# Mutating a minibinder against L-rhamnose mutarotase

A tryptophan on a strand of the target, L-rhamnose mutarotase from Clostridia, lies against the second helix of an 89-residue minibinder. The binder's tail reaches a separate pocket rich in aromatic residues. Every structure and outcome here comes from a prediction rather than an experiment.

Target: MTRRFCQRAWLKPEKVDEYRRLHANAWPGVLRTIEECNLRNYRIHLLDTLVVSTFEYVGEDYEADMRRMEADPVTQDWWTHTKPCFLRHDEGIYYEDMEEIFRFDGGDAV

Starting binder: NEARRILREMRRELERLKEEAEEAVEEALSEGDSEESIEEAARILRSFATRAQGTMWLARSQLRELLRRRLGGSSSSSSEEELRRRLPF

Predicted starting complex, target first:
């Protein structure tokens, strides 16, 4: 079952450049864990301090996969660098979901 | 009280952002209203709008957390949604 997500968050203005730099040099171990936990097509978009992230989940047990991701030491270390970039980083909630109001899964391009 | 403090801090930050944007727009237009100067002013206003949304979102999030704590714990939400929102990639 493929599930699609769209989320938004805000960065601290003074951390936007650091956030860009981190993602220009994403760690291989972080990418491996994302893939192993069945996340696909992970995209992060930035407009000033606004972040919009989209991804797909293709696994069978989302809660188990995400808890495994949270337990990964390399991912935990990565998050020590990204968490300070976000507004509300000390509260443990960084993103809010955005409602999908339209979808067209077309076939081949016309 | 704590709710009022959250809202006062939000208002204070919004005022700071507004003042910054006004100063930056005035400086961008200080050489006149060339096409380039107008484009810069528009970029500044977009940045202000984006940051103001973040400030208001933070206050809303803080108010919801205050309510959660006063009700003895959060209203039920799925672990899945909670986990997703806590993944700060």
């Amino acid at each position: 079952m493929t599930r699609r997500f769209c989320q938004r968050a805000w960065l601290k203005p003074e951390k936007v450049d650091e956030y860009r730099r981190l993602h220009a040099n994403a760690w291989p171990g972080v990418l491996r864990t994302i893939e192993e936990c069945n996340l696909r097509n992970y995209r992060i978009h930035l407009l000033d301090t606004l972040v919009v992230s989209t991804f797909e989940y293709v696994g069978e047990d989302y809660e188990a996969d995400m808890r495994r991701m949270e337990a990964d030491p390399v991912t935990q270390d990565w998050w020590t660098h990204t968490k300070p970039c976000f507004l509300r980083h000390d509260e443990g909630i960084y993103y809010e979901d955005m409602e999908e109001i339209f979808r067209f899964d077309g076939g081949d391009a016309v | 009280n704590e709710a009022r403090r959250i809202l006062r801090e939000m208002r204070r930050e919004l005022e700071r952002l507004k003042e910054e944007a006004e100063e930056a727009v005035e400086e961008a237009l200080s050489e006149g209203d060339s096409e380039e100067s107008i484009e810069e002013a528009a970029r500044i206003l977009r940045s202000f709008a984006t940051r103001a949304q973040g400030t208001m979102w933070l206050a809303r999030s803080q108010l919801r957390e205050l309510l959660r704590r006063r009700l003895g714990g959060s209203s039920s939400s799925s672990s899945e949604e909670e986990l997703r929102r806590r993944l700060p990639f």

Each mutant is built from and compared with the baseline, the best design so far. Mutations are always in the binder, and they carry forward only when predicted binding improves.

## Mutant 1

Leu58 to Tyr with Leu87 to Phe leaves a weaker predicted binder. In the baseline, these leucines rest against target Arg88 and Trp79, respectively. The rings may be too bulky, but the mutant has no reliable modelled position to confirm this.

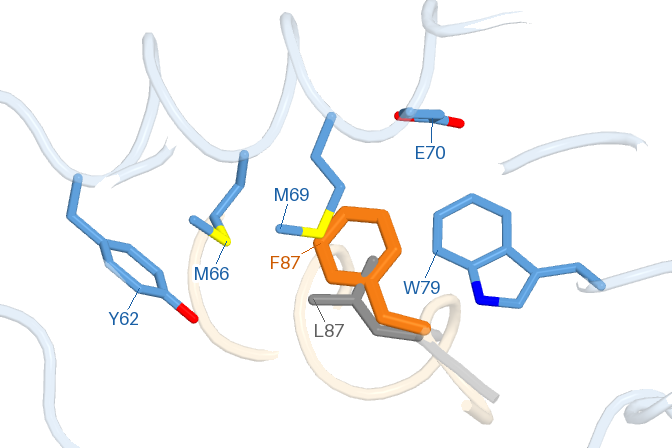
Leu87 to Phe near target Tyr62, Met66 and Trp79, with the old side chain gray, the new one orange and target residues blue. The close-ups each come from a single predicted structure, whose polar contacts are dashed; a bond that most other predictions lack is treated as absent in the text.

## Mutant 2

When Arg51 to His, Gly54 to Leu and Ser61 to Phe are introduced, the predicted complex is much weaker. Its arrangement is uncertain. Plausible costs are losing Arg51's salt bridge to target Asp48 and crowding target Trp10, which Gly54 only grazes.

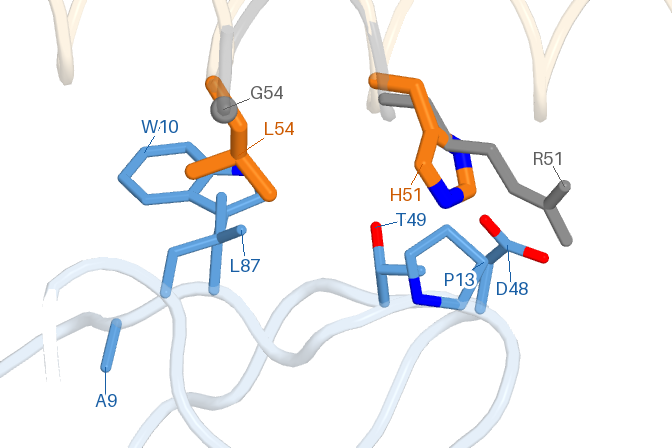
Arg51 to His and Gly54 to Leu, overlaid on the baseline pose near target Trp10 and Asp48.

## Mutant 3

Engineered into the baseline, Glu65 to Ala, Leu83 to His and Arg85 to Met roughly preserve predicted binding. Ala65 removes a negative charge near target Glu91, while His83 gives up packing against target Glu63, Met66 and Arg67. These effects may cancel, and the baseline stays.

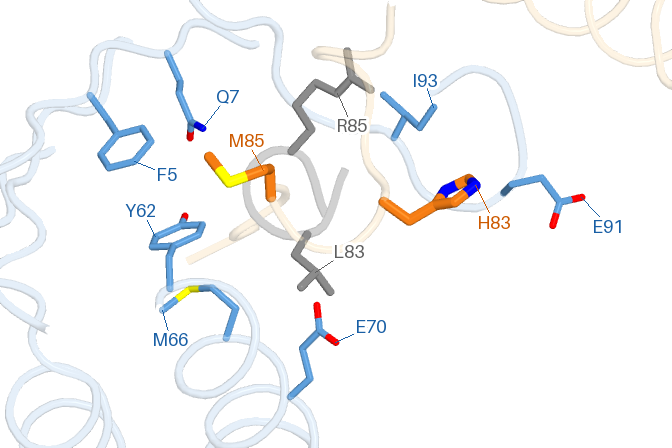
Arg85 to Met and Leu83 to His near target Tyr62, Met66 and Glu70.

## Mutant 4

After Trp57 to Phe and Leu87 to Met, predicted affinity is higher. Phe57 loses a hydrogen bond to target Glu96 but packs against it, Tyr94 and Tyr95, while keeping Trp10. The flexible Met87 moves from target Trp79 to Phe86 and Tyr94. Either change could improve the fit, and both join the baseline.

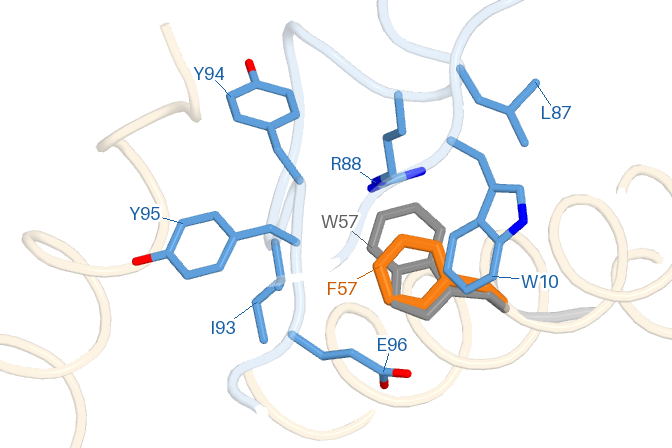
Trp57 to Phe near target Trp10, Tyr94, Tyr95 and Glu96.

## Mutant 5

For Phe57 to Met with Arg64 to Gln, the computed result is a loss of binding. Met57 retains only target Trp10, Gln64 loses a glancing contact with target Ile93, and the binder shifts. A flat ring may cover this surface better than a flexible chain.

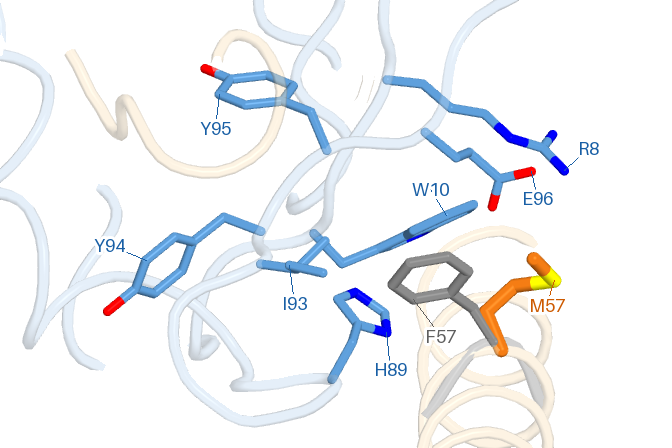
Phe57 to Met near target Trp10, Tyr94 and Glu96.

## Mutant 6

Here Met87 to Gln, Pro88 to Ile and Phe89 to Asp sharply lower predicted binding. Phe89 fills the target pocket of Val30, Ile34, Tyr42, Met69, Thr75, Trp78 and Trp79. Ile88 takes over part of it, while Asp89 forms a salt bridge with target Lys83. These contacts apparently cannot replace a buried ring.

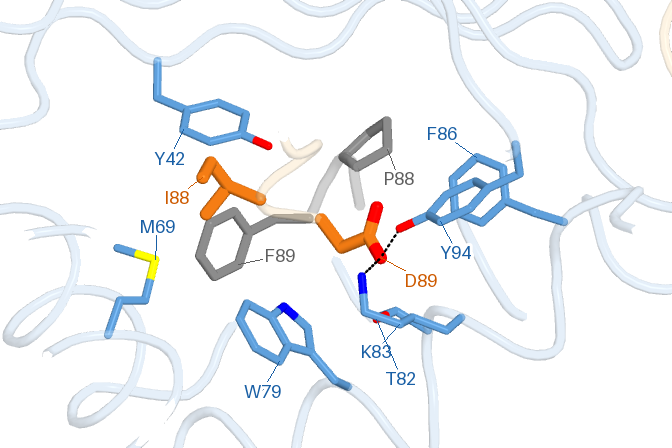
Phe89 to Asp and Pro88 to Ile near target Tyr42, Trp79 and Lys83.

## Mutant 7

Ser47 to Ala with Thr50 to Ile yields a stronger predicted binder. Ala47 gives up a hydrogen bond to target Asp48. Ile50 keeps the backbone hydrogen bond to target Trp10 and reaches target Leu47 as well as Leu50. A hydrophobic side chain plausibly suits these leucines, and both mutations carry forward.

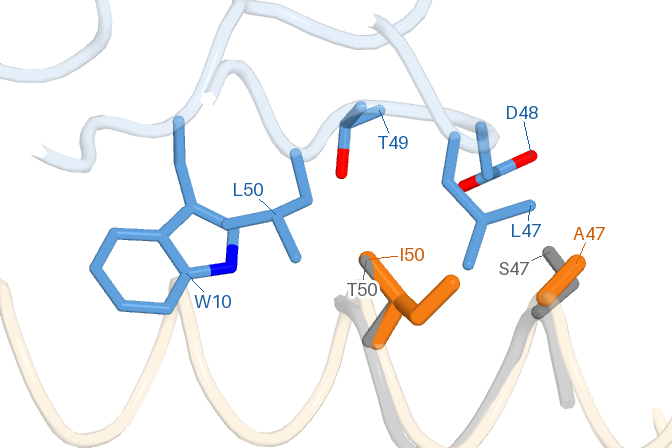
Thr50 to Ile and Ser47 to Ala near target Trp10, Leu47, Asp48 and Leu50.

## Mutant 8

With Glu65 to Ala, Ser74 to Glu and Arg85 to Leu, the modelled complex is tighter. Ala65 settles against target His89, whose backbone gains a hydrogen bond with binder Ser61. Glu74 and Leu85 make no lasting contact, and Arg85's salt bridge to target Asp97 disappears. The fit at His89 may explain the gain, although Ala65 also appears in the neutral mutant 3. All three join the baseline.

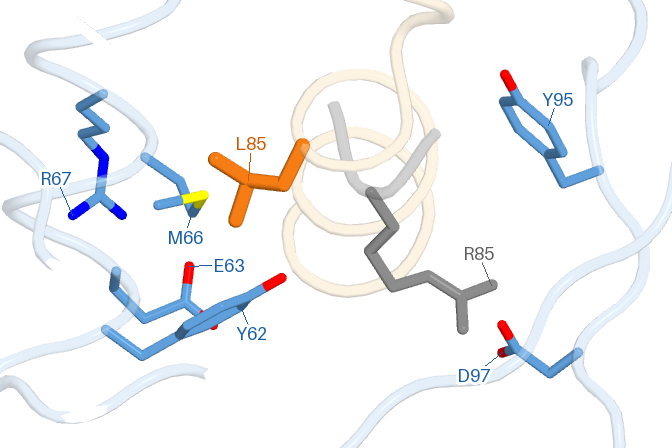
Arg85 to Leu near target Tyr62, Tyr95 and Asp97.

## Mutant 9

Built into the baseline, Arg51 to Gln and Phe89 to Ile greatly loosen predicted binding. Gln51 loses the salt bridge to target Asp48. Ile89 stays in the pocket but misses target Val30, Met69 and Thr75, suggesting that size and shape matter alongside hydrophobicity. Either loss could dominate.

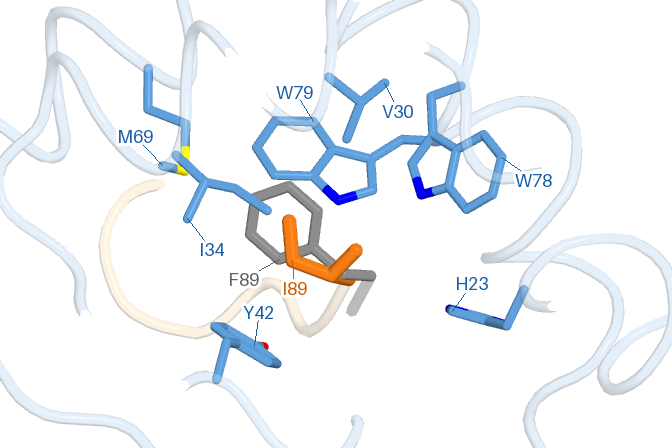
Phe89 to Ile near target Val30, Ile34, Met69 and Trp78.

## Mutant 10

After Arg69 to His and Phe89 to Glu, expected affinity is lower. His69 loses only marginal contacts. Glu89 trades the hydrophobic pocket lining for target Thr82, Lys83 and Tyr94, and the binder shifts. Its salt bridge to that lysine seems insufficient compensation.

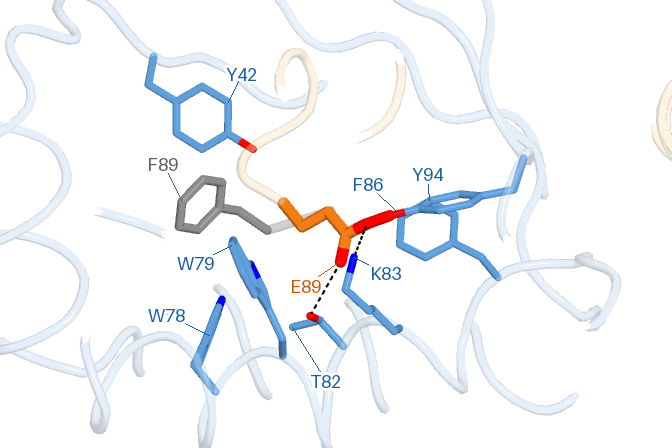
Phe89 to Glu near target Tyr42, Thr82, Lys83 and Tyr94.

## Mutant 11

For Arg51 to Ala with Gln53 to Glu, the prediction is a large loss of binding. Ala51 cannot pair with target Asp48. New salt bridges link binder Arg46 to that aspartate and Glu53 to target Arg8, so the placement of charge pairs may matter more than their number.

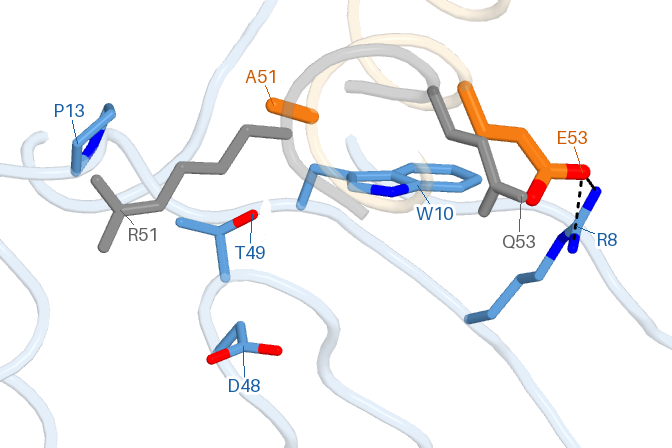
Arg51 to Ala and Gln53 to Glu near target Arg8, Trp10 and Asp48.

## Mutant 12

Here Phe57 to Glu, Leu58 to Ile and Ser61 to Gln greatly lower computed binding. Glu57 pairs with target Arg8 but sits near target Glu96, which probably repels it. Ile58 keeps the leucine's partners, while Gln61 loses the hydrogen bond to target His89.

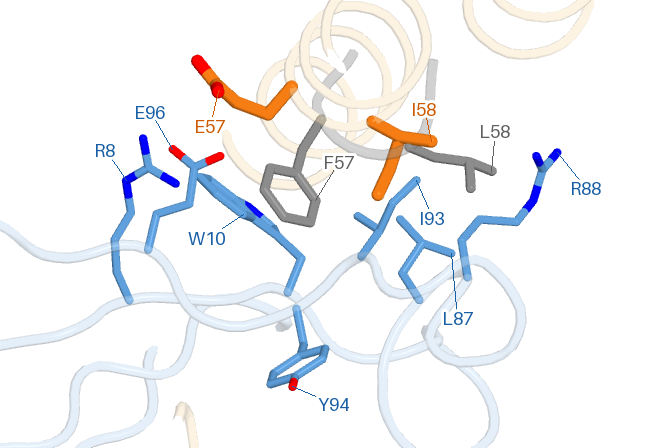
Phe57 to Glu and Leu58 to Ile near target Arg8, Trp10 and Glu96.

## Mutant 13

Ile50 to Lys with Phe57 to Ile leaves a far weaker predicted binder. No dependable pose emerges, so contacts cannot explain the result. A charge beside target Leu47 and Leu50 could be costly, as could removing the ring beside target Trp10.

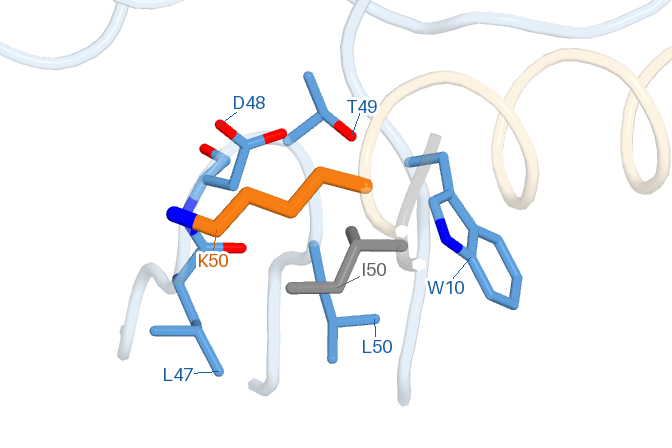
Ile50 to Lys, overlaid on the baseline pose near target Trp10, Leu47 and Leu50.

## Mutant 14

When Ala47 to Arg and Phe57 to Lys are introduced, the modelled complex is much weaker. Arg47 and Lys57 touch target Asp48 and Glu96, respectively, without forming salt bridges. Lys57 also loses target Ile93. Nearby opposite charges seem a poor exchange for aromatic packing.

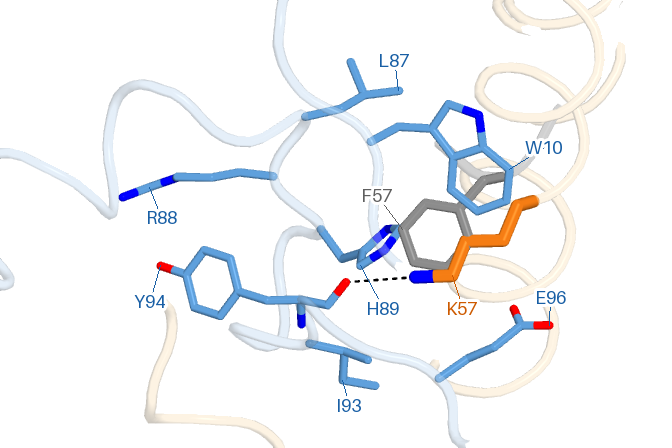
Phe57 to Lys near target Trp10, Ile93 and Glu96.

## Mutant 15

Added to the baseline, Arg46 to Met and Met87 to Gln greatly loosen predicted binding. Both positions keep their partners, target Leu47 and Trp79, and Gln87 adds a hydrogen bond to target Lys83. These contacts explain little, though binder Ser61 and Ala65 also lose hold of target His89.

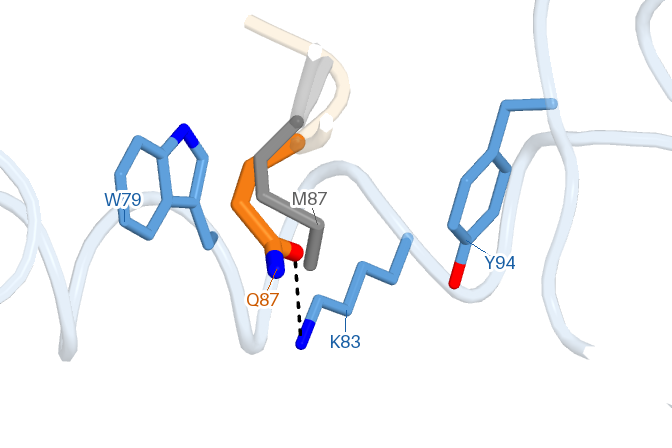
Met87 to Gln near target Trp79, Lys83 and Tyr94.

## Mutant 16

After Phe57 to Tyr and Leu83 to Asn, computed affinity is much lower. Tyr57 hydrogen-bonds to target His89 but loses target Ile93, and binder Ser61 loses its own bond to that histidine. The added hydroxyl may disturb the fit. Position 83 has no stable target contact either way, though asparagine could destabilize its helix.

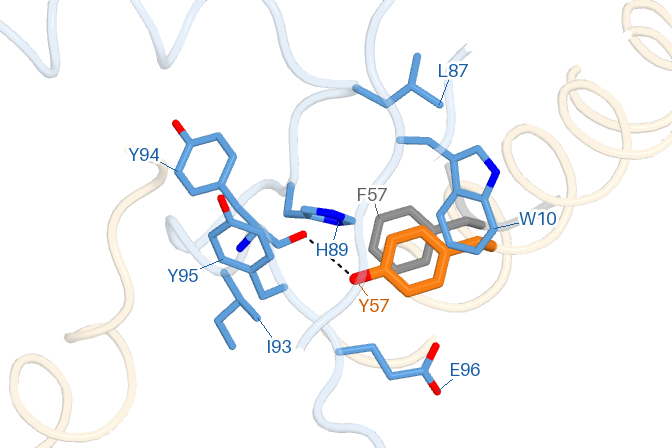
Phe57 to Tyr near target Trp10, His89 and Ile93.

## Mutant 17

For Ile50 to Thr, Leu85 to Gln and Pro88 to Ala, the predicted result is a large loss of binding. Thr50 no longer reaches target Leu47. Ala88 keeps proline's contacts but may make the tail floppier. Gln85's new backbone hydrogen bonds with target Tyr94 and Tyr95 apparently do not compensate.

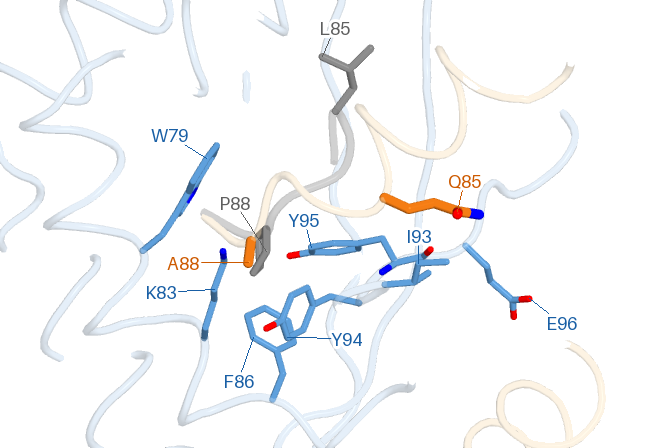
Pro88 to Ala and Leu85 to Gln near target Phe86, Tyr94 and Tyr95.

## Mutant 18

Here Arg46 to Asp and Leu83 to Lys sharply lower expected binding. Asp46 loses contact with target Leu47 and may be repelled by target Asp48. Binder Lys83, like the leucine, makes no persistent contact, so any effect there is probably indirect.

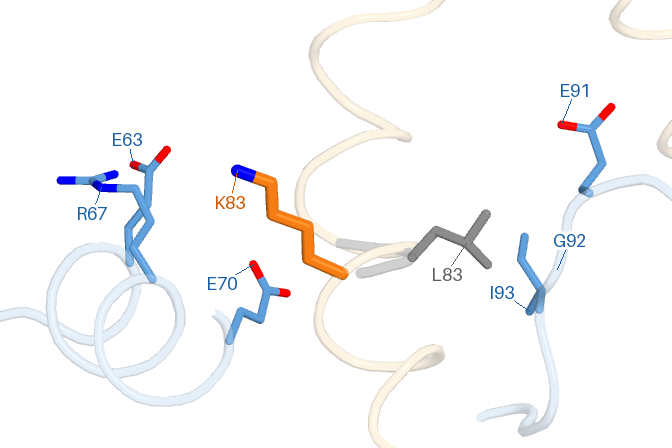
Leu83 to Lys near target Glu63, Arg67 and Glu70.

## What the target wants

The best design is mutant 8, predicted to bind far better than the start and modelled with a confident interface. It carries Ser47 to Ala, Thr50 to Ile, Trp57 to Phe, Glu65 to Ala, Ser74 to Glu, Arg85 to Leu and Leu87 to Met.

Final binder: NEARRILREMRRELERLKEEAEEAVEEALSEGDSEESIEEAARILRAFAIRAQGTMFLARSQLRALLRRRLGGESSSSSEEELRLRMPF

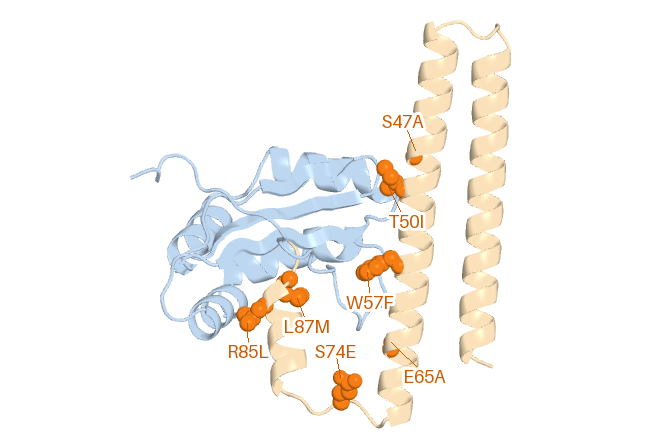
The final complex, with the target pale blue, the binder pale orange and side chains that differ from the start as orange spheres.

Because every mutant combines changes, preferences at single positions are inferences. Along the binder's second helix, the predictions favor hydrophobic Ile50 and aromatic Phe57 around target Trp10, Arg46 against target Leu47, and positive Arg51 paired with target Asp48. Small residues, Ser61 and Ala65, suit target His89. In the tail, the predictions favor Met87 against target Trp79, a rigid Pro88, and Phe89 filling the hydrophobic pocket.

They disfavor charged or aliphatic replacements for either phenylalanine, tyrosine at 57, polar residues at 50 or 87, and removing Arg46 or Arg51. Above all, they argue against giving up well-fitted hydrophobic packing for an extra salt bridge or hydrogen bond.